User: What surface does this nanobody cover on its target, a GTP-binding signal recognition particle protein from the unclassified Parcubacteria group?

Target sequence, possibly a single domain: MDTKIRKRAVVYKADLLYPELCYRIIGIVFDIFYKVGYGFTEKQYGKAIEIALKETGLDYKKELPVRINYKNTFLTTNYLDFLIDNKIILELKQGNLFLKKDIDQIYKYLKITNLKLGLLIKFTRSGVKFKRIVNIN

Starting nanobody: EVQLQASGGGLVQPGGSLRLSCAASGITLSDYIMSWYRQAPGKQREVVATIFRSGYTDYQDSVEGRFTISRDMAKNTVYLQMNSLKPEDTAVYFCNALYYYNGDISYWGQGTQVTVSS

Here is the predicted structure of the unmutated complex.
Amino acid sequence: MDTKIRKRAVVYKADLLYPELCYRIIGIVFDIFYKVGYGFTEKQYGKAIEIALKETGLDYKKELPVRINYKNTFLTTNYLDFLIDNKIILELKQGNLFLKKDIDQIYKYLKITNLKLGLLIKFTRSGVKFKRIVNIN
Amino acid sequence: EVQLQASGGGLVQPGGSLRLSCAASGITLSDYIMSWYRQAPGKQREVVATIFRSGYTDYQDSVEGRFTISRDMAKNTVYLQMNSLKPEDTAVYFCNALYYYNGDISYWGQGTQVTVSS
């Protein structure tokens, strides 16, 4: 039995998760980058995203706390950059490459929050890159 | 009154090409996120390609490198150039306009059939 087969079938359905909401979010990110370009910090891009979320009427929570436990013992609190419409986790990273640790962090957040979809966004010199990350329970 | 008129579908052999058009009236493309969706028999409708109002694009993995979405602002028209077509691309294709400022406002075109058969 190969658990990869189960995960692939589940990931296939991820392309259908909230496509209009995803495009609204991705559209905001592209619009910001088109207007301000490369060279800002994650916090500066995050502030621009918050302004655009308000402008477009998307419901959101920023810096949402997520408690991390190990074997029922509290370790720490991490903070999501954004939770949009109570459906999609949005995380911003500077740099040119999607690191495995960043992807794994989003998977962890999705499992803890019991959410299905995360968007990892990178602002790079050559443009905006994004990766869809799916948790199918 | 808003209308999205999709055209350009047809029957083509594997490896062939088609160009779909979506002529818009009643809206200005610069305020909308424009997408092509497709629906194969027995499957859910899925997004294929999107062009954002900034001009940036996004593609479904299975079509990236083969399909190109573009627009002509003067003609108020969105295109989907479909190259290296495969039987798996057989579907009804729909264009969609999603208003940037309010996601409750969206419009759908009538579908155009694309059939890829050997």
């Amino acid at each position: 039995m190969d658990t990869k087969i189960r995960k692939r079938a589940v990931v296939y359905k991820a392309d259908l998760l909230y496509p209009e909401l995803c495009y609204r979010i991705i559209g905001i990110v592209f619009d910001i980058f088109y207007k301000v370009g490369y060279g800002f910090t994650e916090k500066q891009y995050g502030k621009a995203i918050e302004i655009a979320l308000k402008e477009t009427g998307l419901d959101y929570k920023k810096e949402l706390p997520v408690r991390i436990n190990y074997k029922n013992t509290f370790l720490t609190t991490n903070y999501l950059d954004f939770l949009i419409d109570n459906k999609i986790i949005l995380e911003l990273k500077q740099g040119n490459l999607f690191l495995k640790k960043d992807i794994d962090q989003i998977y962890k957040y999705l499992k803890i929050t019991n959410l299905k979809l995360g968007l990892l966004i990178k602002f790079t010199r050559s443009g905006v890159k994004f990766k869809r990350i799916v948790n199918i329970n | 009154e808003v209308q999205l008129q999709a055209s350009g579908g047809g029957l083509v052999q594997p490896g062939g090409s088609l160009r779909l058009s979506c002529a818009a009236s009643g809206i200005t493309l610069s305020d909308y996120i424009m997408s092509w969706y497709r629906q194969a028999p027995g499957k859910q409708r899925e997004v294929v390609a999107t062009i954002f109002r900034s001009g940036y694009t996004d593609y479904q993995d299975s079509v990236e490198g083969r399909f190109t979405i573009s627009r002509d602002m003067a003609k108020n028209t969105v295109y989907l150039q479909m190259n290296s077509l495969k039987p798996e691309d057989t579907a009804v294709y729909f264009c969609n306009a999603l208003y940037y400022y309010n996601g409750d406002i969206s419009y759908w075109g009538q579908g155009t059939q694309v059939t890829v058969s050997s």

Model: It covers a largely helical face. The target's Tyr23, Ile26, Gly27, Ile28, Phe30, Phe33 and Tyr34 form a mostly nonpolar patch, with Glu20, Asp31, Lys35, Glu55 and Thr56 around it. Numbering is sequential along each chain, with no antibody scheme. Every structure and outcome here is computed, and nothing is measured.

User: What happens with phenylalanine 52 to tryptophan, in CDR2?

Model: Predicted affinity is lower. The binder's Phe52 rests against the target's Tyr23, Ile26, Gly27 and Phe30, and the mutant has no reliable pose. The larger ring may not fit so near the helix.

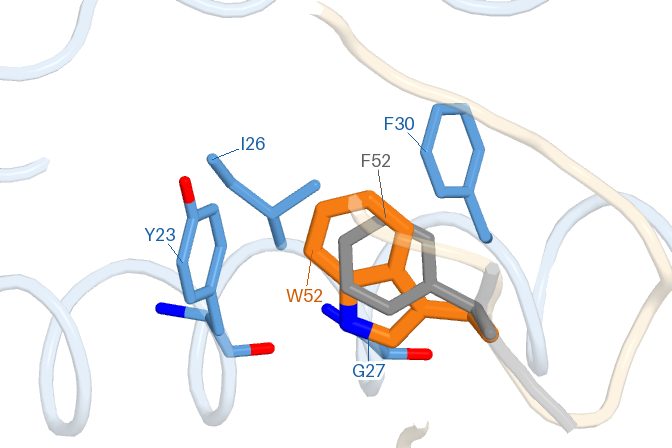
Phenylalanine 52 (gray) to tryptophan (orange), overlaid on the parent pose, with target Tyr23, Ile26, Gly27 and Phe30 in blue. Dashes in these pictures mark polar contacts in a single prediction; the discussion ignores those that don't recur across predictions.

User: And phenylalanine 52 to glutamine?

Model: This is predicted to diminish binding sharply. No dependable complex emerges, perhaps because a polar amide is poorly satisfied on that nonpolar patch.

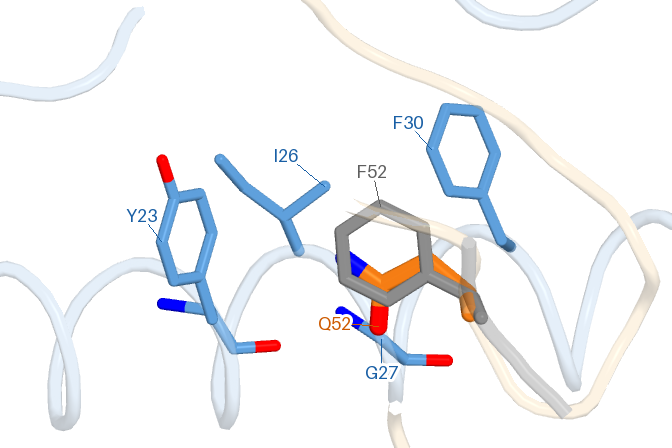
Phenylalanine 52 to glutamine, overlaid on the parent pose near target Tyr23, Ile26, Gly27 and Phe30.

User: Phenylalanine 52 to threonine?

Model: The calculation strongly disfavors it. Placement is again uncertain. Threonine gives up the ring and would bring a hydroxyl to the same greasy surface.

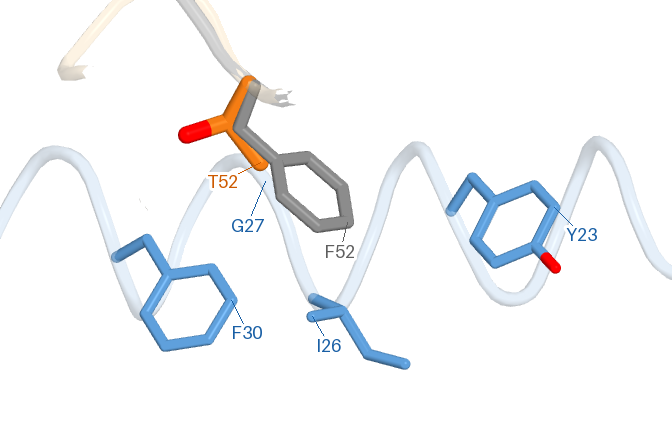
Phenylalanine 52 to threonine, overlaid on the parent pose near target Tyr23, Ile26, Gly27 and Phe30.

User: What about tyrosine 100 to glutamate, in CDR3?

Model: It is expected to reduce affinity greatly. The binder's Tyr100 lies against the target's Ile28 and Thr56. The mutant cannot be placed with confidence, but glutamate would remove that ring and put negative charge near the target's Asp31.

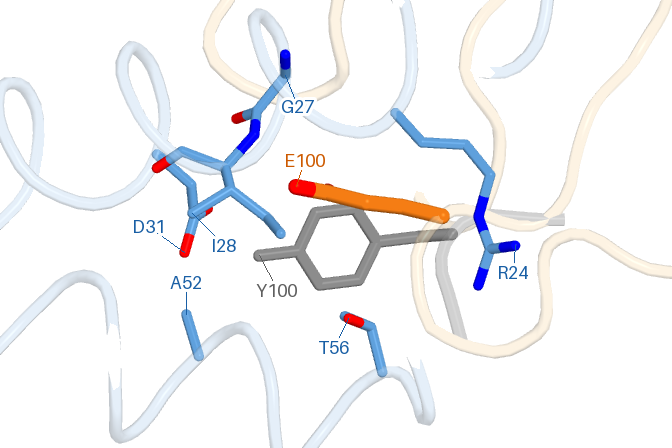
Tyrosine 100 to glutamate, overlaid on the parent pose near target Ile28, Asp31 and Thr56.

User: Phenylalanine 52 to valine?

Model: This is predicted to boost binding, and the mutant becomes the parent. Val52 keeps only the contact with the target's Gly27. However, the binder's Tyr56 now reaches the target's Ile26 and Phe130, and its Asp58 hydrogen bonds to the target's Tyr23. A compact side chain may let CDR2 settle more snugly. Threonine has nearly the same shape, so being nonpolar seems to matter too.

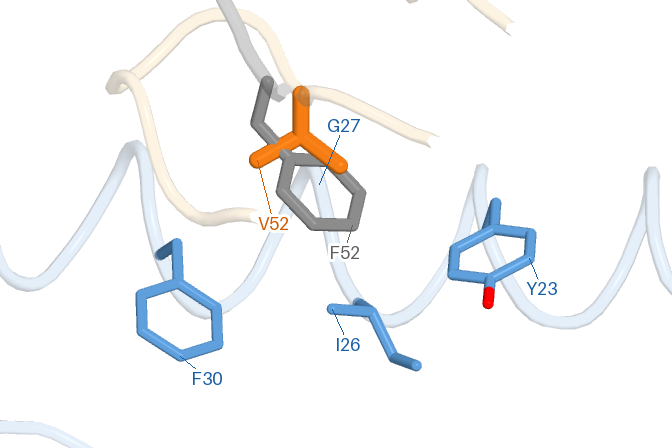
Phenylalanine 52 to valine, with target Tyr23, Ile26, Gly27 and Phe30.

User: How does tyrosine 56 to asparagine fare together with glycine 103 to proline?

Model: Predicted affinity is far lower. In the parent, CDR2's Tyr56 leans on the target's Ile26, Phe30 and Phe130, while CDR3's Gly103 only grazes the target's Arg24. The mutant has no trustworthy pose, and this pair alone cannot show which substitution is responsible.

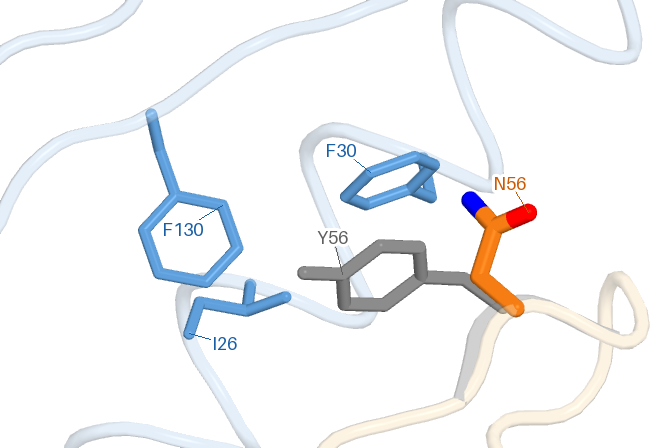
Tyrosine 56 to asparagine, overlaid on the parent pose near target Ile26, Phe30 and Phe130.

User: Glycine 103 to arginine?

Model: It is predicted to be very harmful. The complex is left uncertain. A long, positive side chain might crowd this spot or repel the target's Arg24.

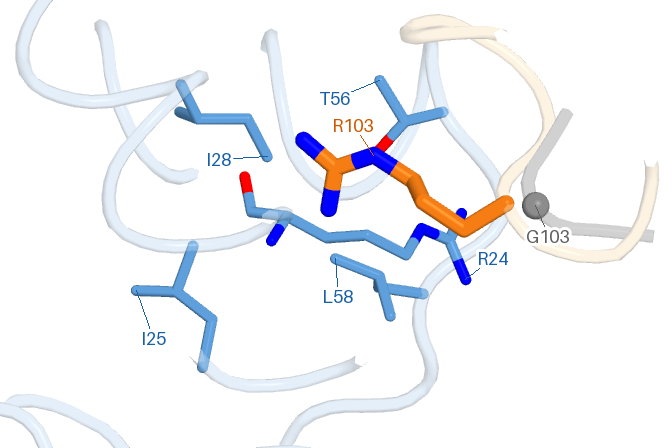
Glycine 103 to arginine, overlaid on the parent pose near target Arg24, Ile28, Thr56 and Leu58.

User: Serine 54 to phenylalanine, along with glycine 103 to proline?

Model: The pair is expected to enhance affinity, and both carry forward. In CDR2, Ser54 touches the target's Phe30 and Tyr34, whereas Phe54 spreads over Asp31, Tyr34 and Lys35. Pro103 nestles against the target's Arg24, Gly57 and Leu58.

The backbones of the binder's Tyr99, Pro103 and Ile105 all gain hydrogen bonds to that arginine, and framework Tyr37 meets the target's Pro19. Proline may steady the loop while phenylalanine buries more surface, but their contributions cannot be separated.

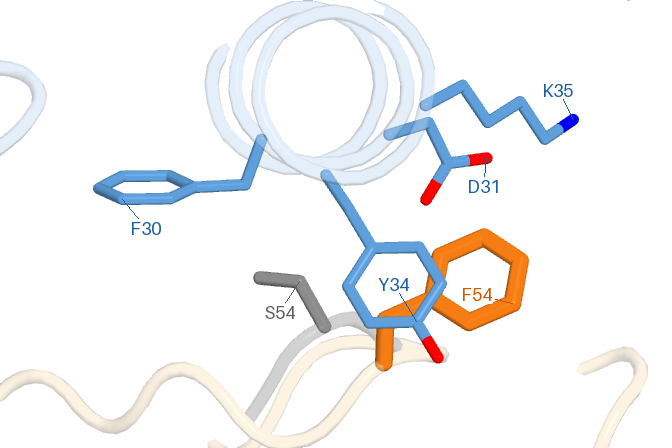
Serine 54 to phenylalanine, with target Phe30, Asp31, Tyr34 and Lys35.

User: From that parent, tyrosine 56 to aspartate?

Model: The calculation disfavors this heavily. The binder's Tyr56 here covers the target's Ile26 and Phe30, and no convincing pose remains without it. A short, charged group is probably a poor partner for those hydrophobic residues.

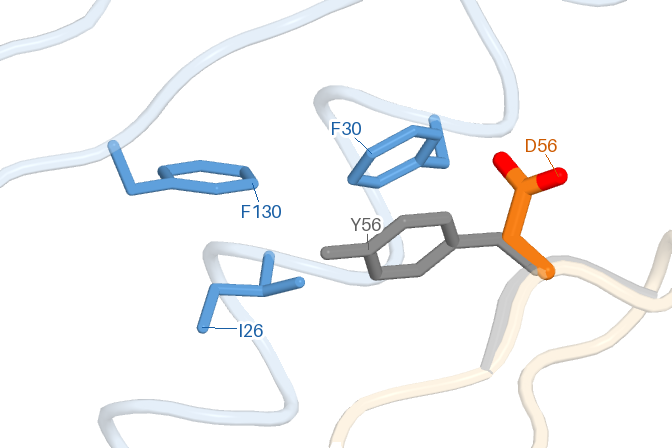
Tyrosine 56 to aspartate, overlaid on the parent pose near target Ile26, Phe30 and Phe130.

User: And tyrosine 56 to asparagine by itself?

Model: That is predicted to diminish binding severely, again with no reliable placement. Asparagine is neutral, so the likely problem is lost ring packing rather than charge alone. This substitution could also account for the earlier result alongside proline.

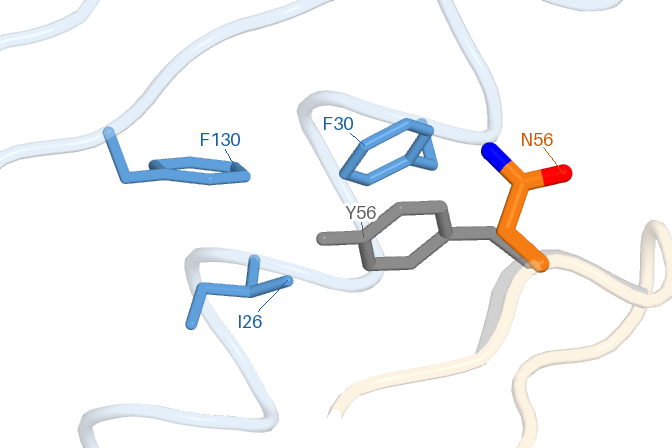
Tyrosine 56 to asparagine, overlaid on the parent pose beside target Ile26, Phe30 and Phe130.

User: Tyrosine 100 to alanine with proline 103 to isoleucine?

Model: Predicted affinity is much lower. The parent's Tyr100 contacts the target's Ile28 and Thr56 and hydrogen bonds to Asp31, while its Pro103 engages the target's Arg24. The mutant's pose is unresolved. Lost packing, a looser loop or both could be responsible.

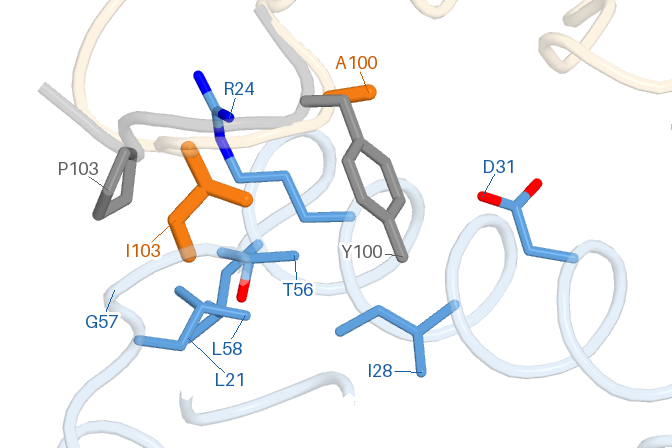
Tyrosine 100 to alanine and proline 103 to isoleucine, overlaid on the parent pose near target Arg24, Ile28, Asp31 and Leu58.

User: Just tyrosine 100 to glutamine?

Model: This is expected to reduce affinity substantially. No dependable pose results. Glutamine can form hydrogen bonds and lacks glutamate's charge, which suggests that the broad ring against the target's Ile28 is what counts.

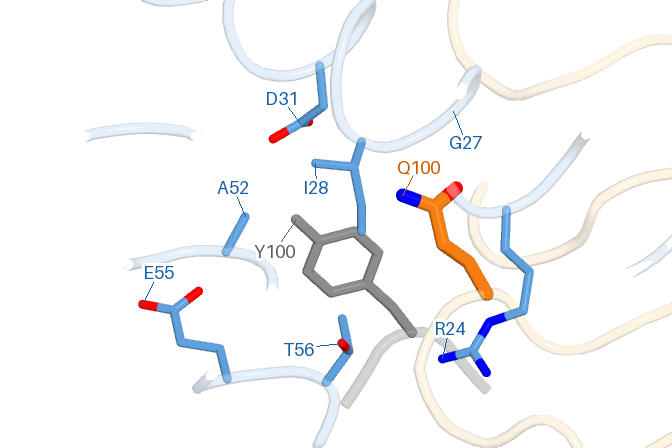
Tyrosine 100 to glutamine, with target Ile28, Asp31 and Thr56.

User: Aspartate 58 to asparagine, in CDR2?

Model: It is predicted to be highly harmful. The binder's Asp58 hydrogen bonds to the target's Tyr23 and forms a salt bridge with Arg132. Asparagine is similar in size but uncharged, and leaves the complex uncertain, so the charge appears important.

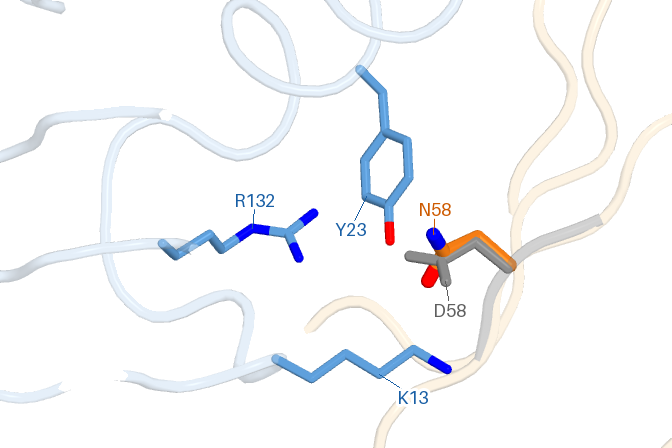
Aspartate 58 to asparagine, overlaid on the parent pose near target Lys13, Tyr23 and Arg132.

User: Threonine 50 to leucine plus arginine 53 to asparagine, both in CDR2?

Model: The combination is strongly disfavored by the calculation. The binder's Thr50 sits against the target's Tyr23, and its Arg53 pairs with the target's Asp31, though close to the like-charged Lys35. The mutant lacks a credible pose. Crowding by leucine and loss of the salt bridge are both plausible causes.

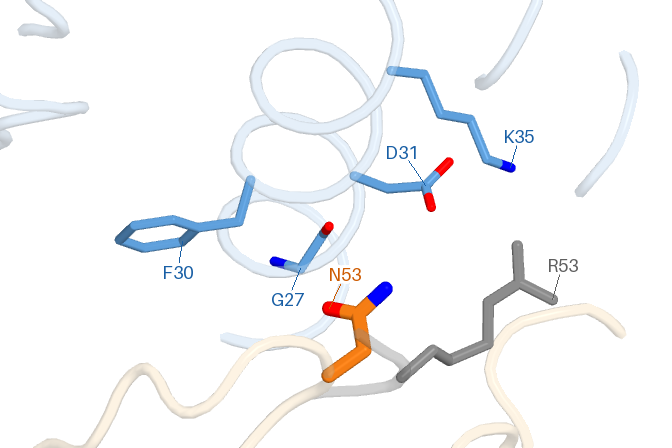
Arginine 53 to asparagine, with target Gly27, Phe30, Asp31 and Lys35.

User: Serine 106 to lysine, in CDR3?

Model: This is predicted to be helpful, and it joins the parent. Ser106 only brushes the target's Glu20 and Arg24, while Lys106 lies along Glu20 and forms a salt bridge with it. Its length and opposite charge probably explain the gain. The binder's Asp58 also picks up a contact with the target's Phe130.

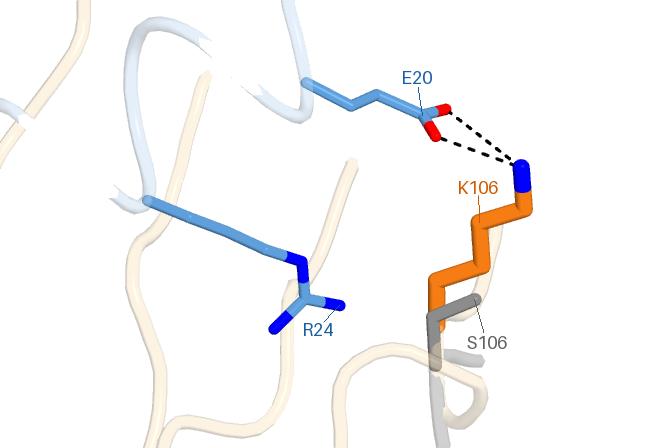
Serine 106 to lysine, with target Glu20 and Arg24.

User: Asparagine 102 to serine, in the same loop?

Model: Predicted affinity is essentially unchanged, so the parent stays. Asn102 scarcely reaches the target's Arg24 and Thr56. Ser102 adds a backbone hydrogen bond to Arg24, but the binder's Pro103 stops packing against that arginine and its Asp58 loses the target's Phe130. These shifts may cancel out.

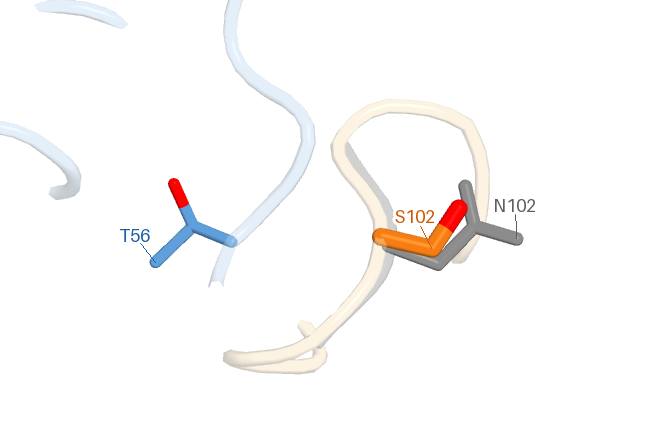
Asparagine 102 to serine, with target Thr56.

User: Which design comes out best overall?

Model: The one carrying Val52, Phe54, Pro103 and Lys106. Its predicted affinity is far higher than the starting nanobody's, and its interface is modelled with confidence.

Final sequence: EVQLQASGGGLVQPGGSLRLSCAASGITLSDYIMSWYRQAPGKQREVVATIVRFGYTDYQDSVEGRFTISRDMAKNTVYLQMNSLKPEDTAVYFCNALYYYNPDIKYWGQGTQVTVSS

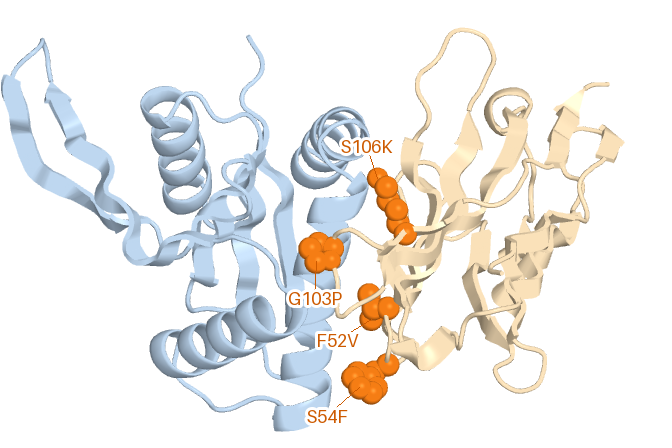
The final complex, with the target pale blue, the binder pale orange and the substituted side chains as orange spheres.

User: What does this target want from a binder?

Model: The predictions favor a compact, nonpolar residue at binder position 52, over the target's Gly27, and tyrosine rings at 56 and 100, against the target's Phe30 and Ile28. They favor complementary charges around that core: the binder's Asp58 with the target's Arg132, and its Lys106 with the target's Glu20. The binder's Arg53 also pairs with Asp31, though it is never changed alone. Phe54 and Pro103 are favored as a pair, with the ring on the target's Tyr34 and the CDR3 backbone holding the target's Arg24.

The calculations argue against tryptophan or polar residues at binder position 52, trading either tyrosine for an acid or amide, neutralizing Asp58, and placing arginine at 103.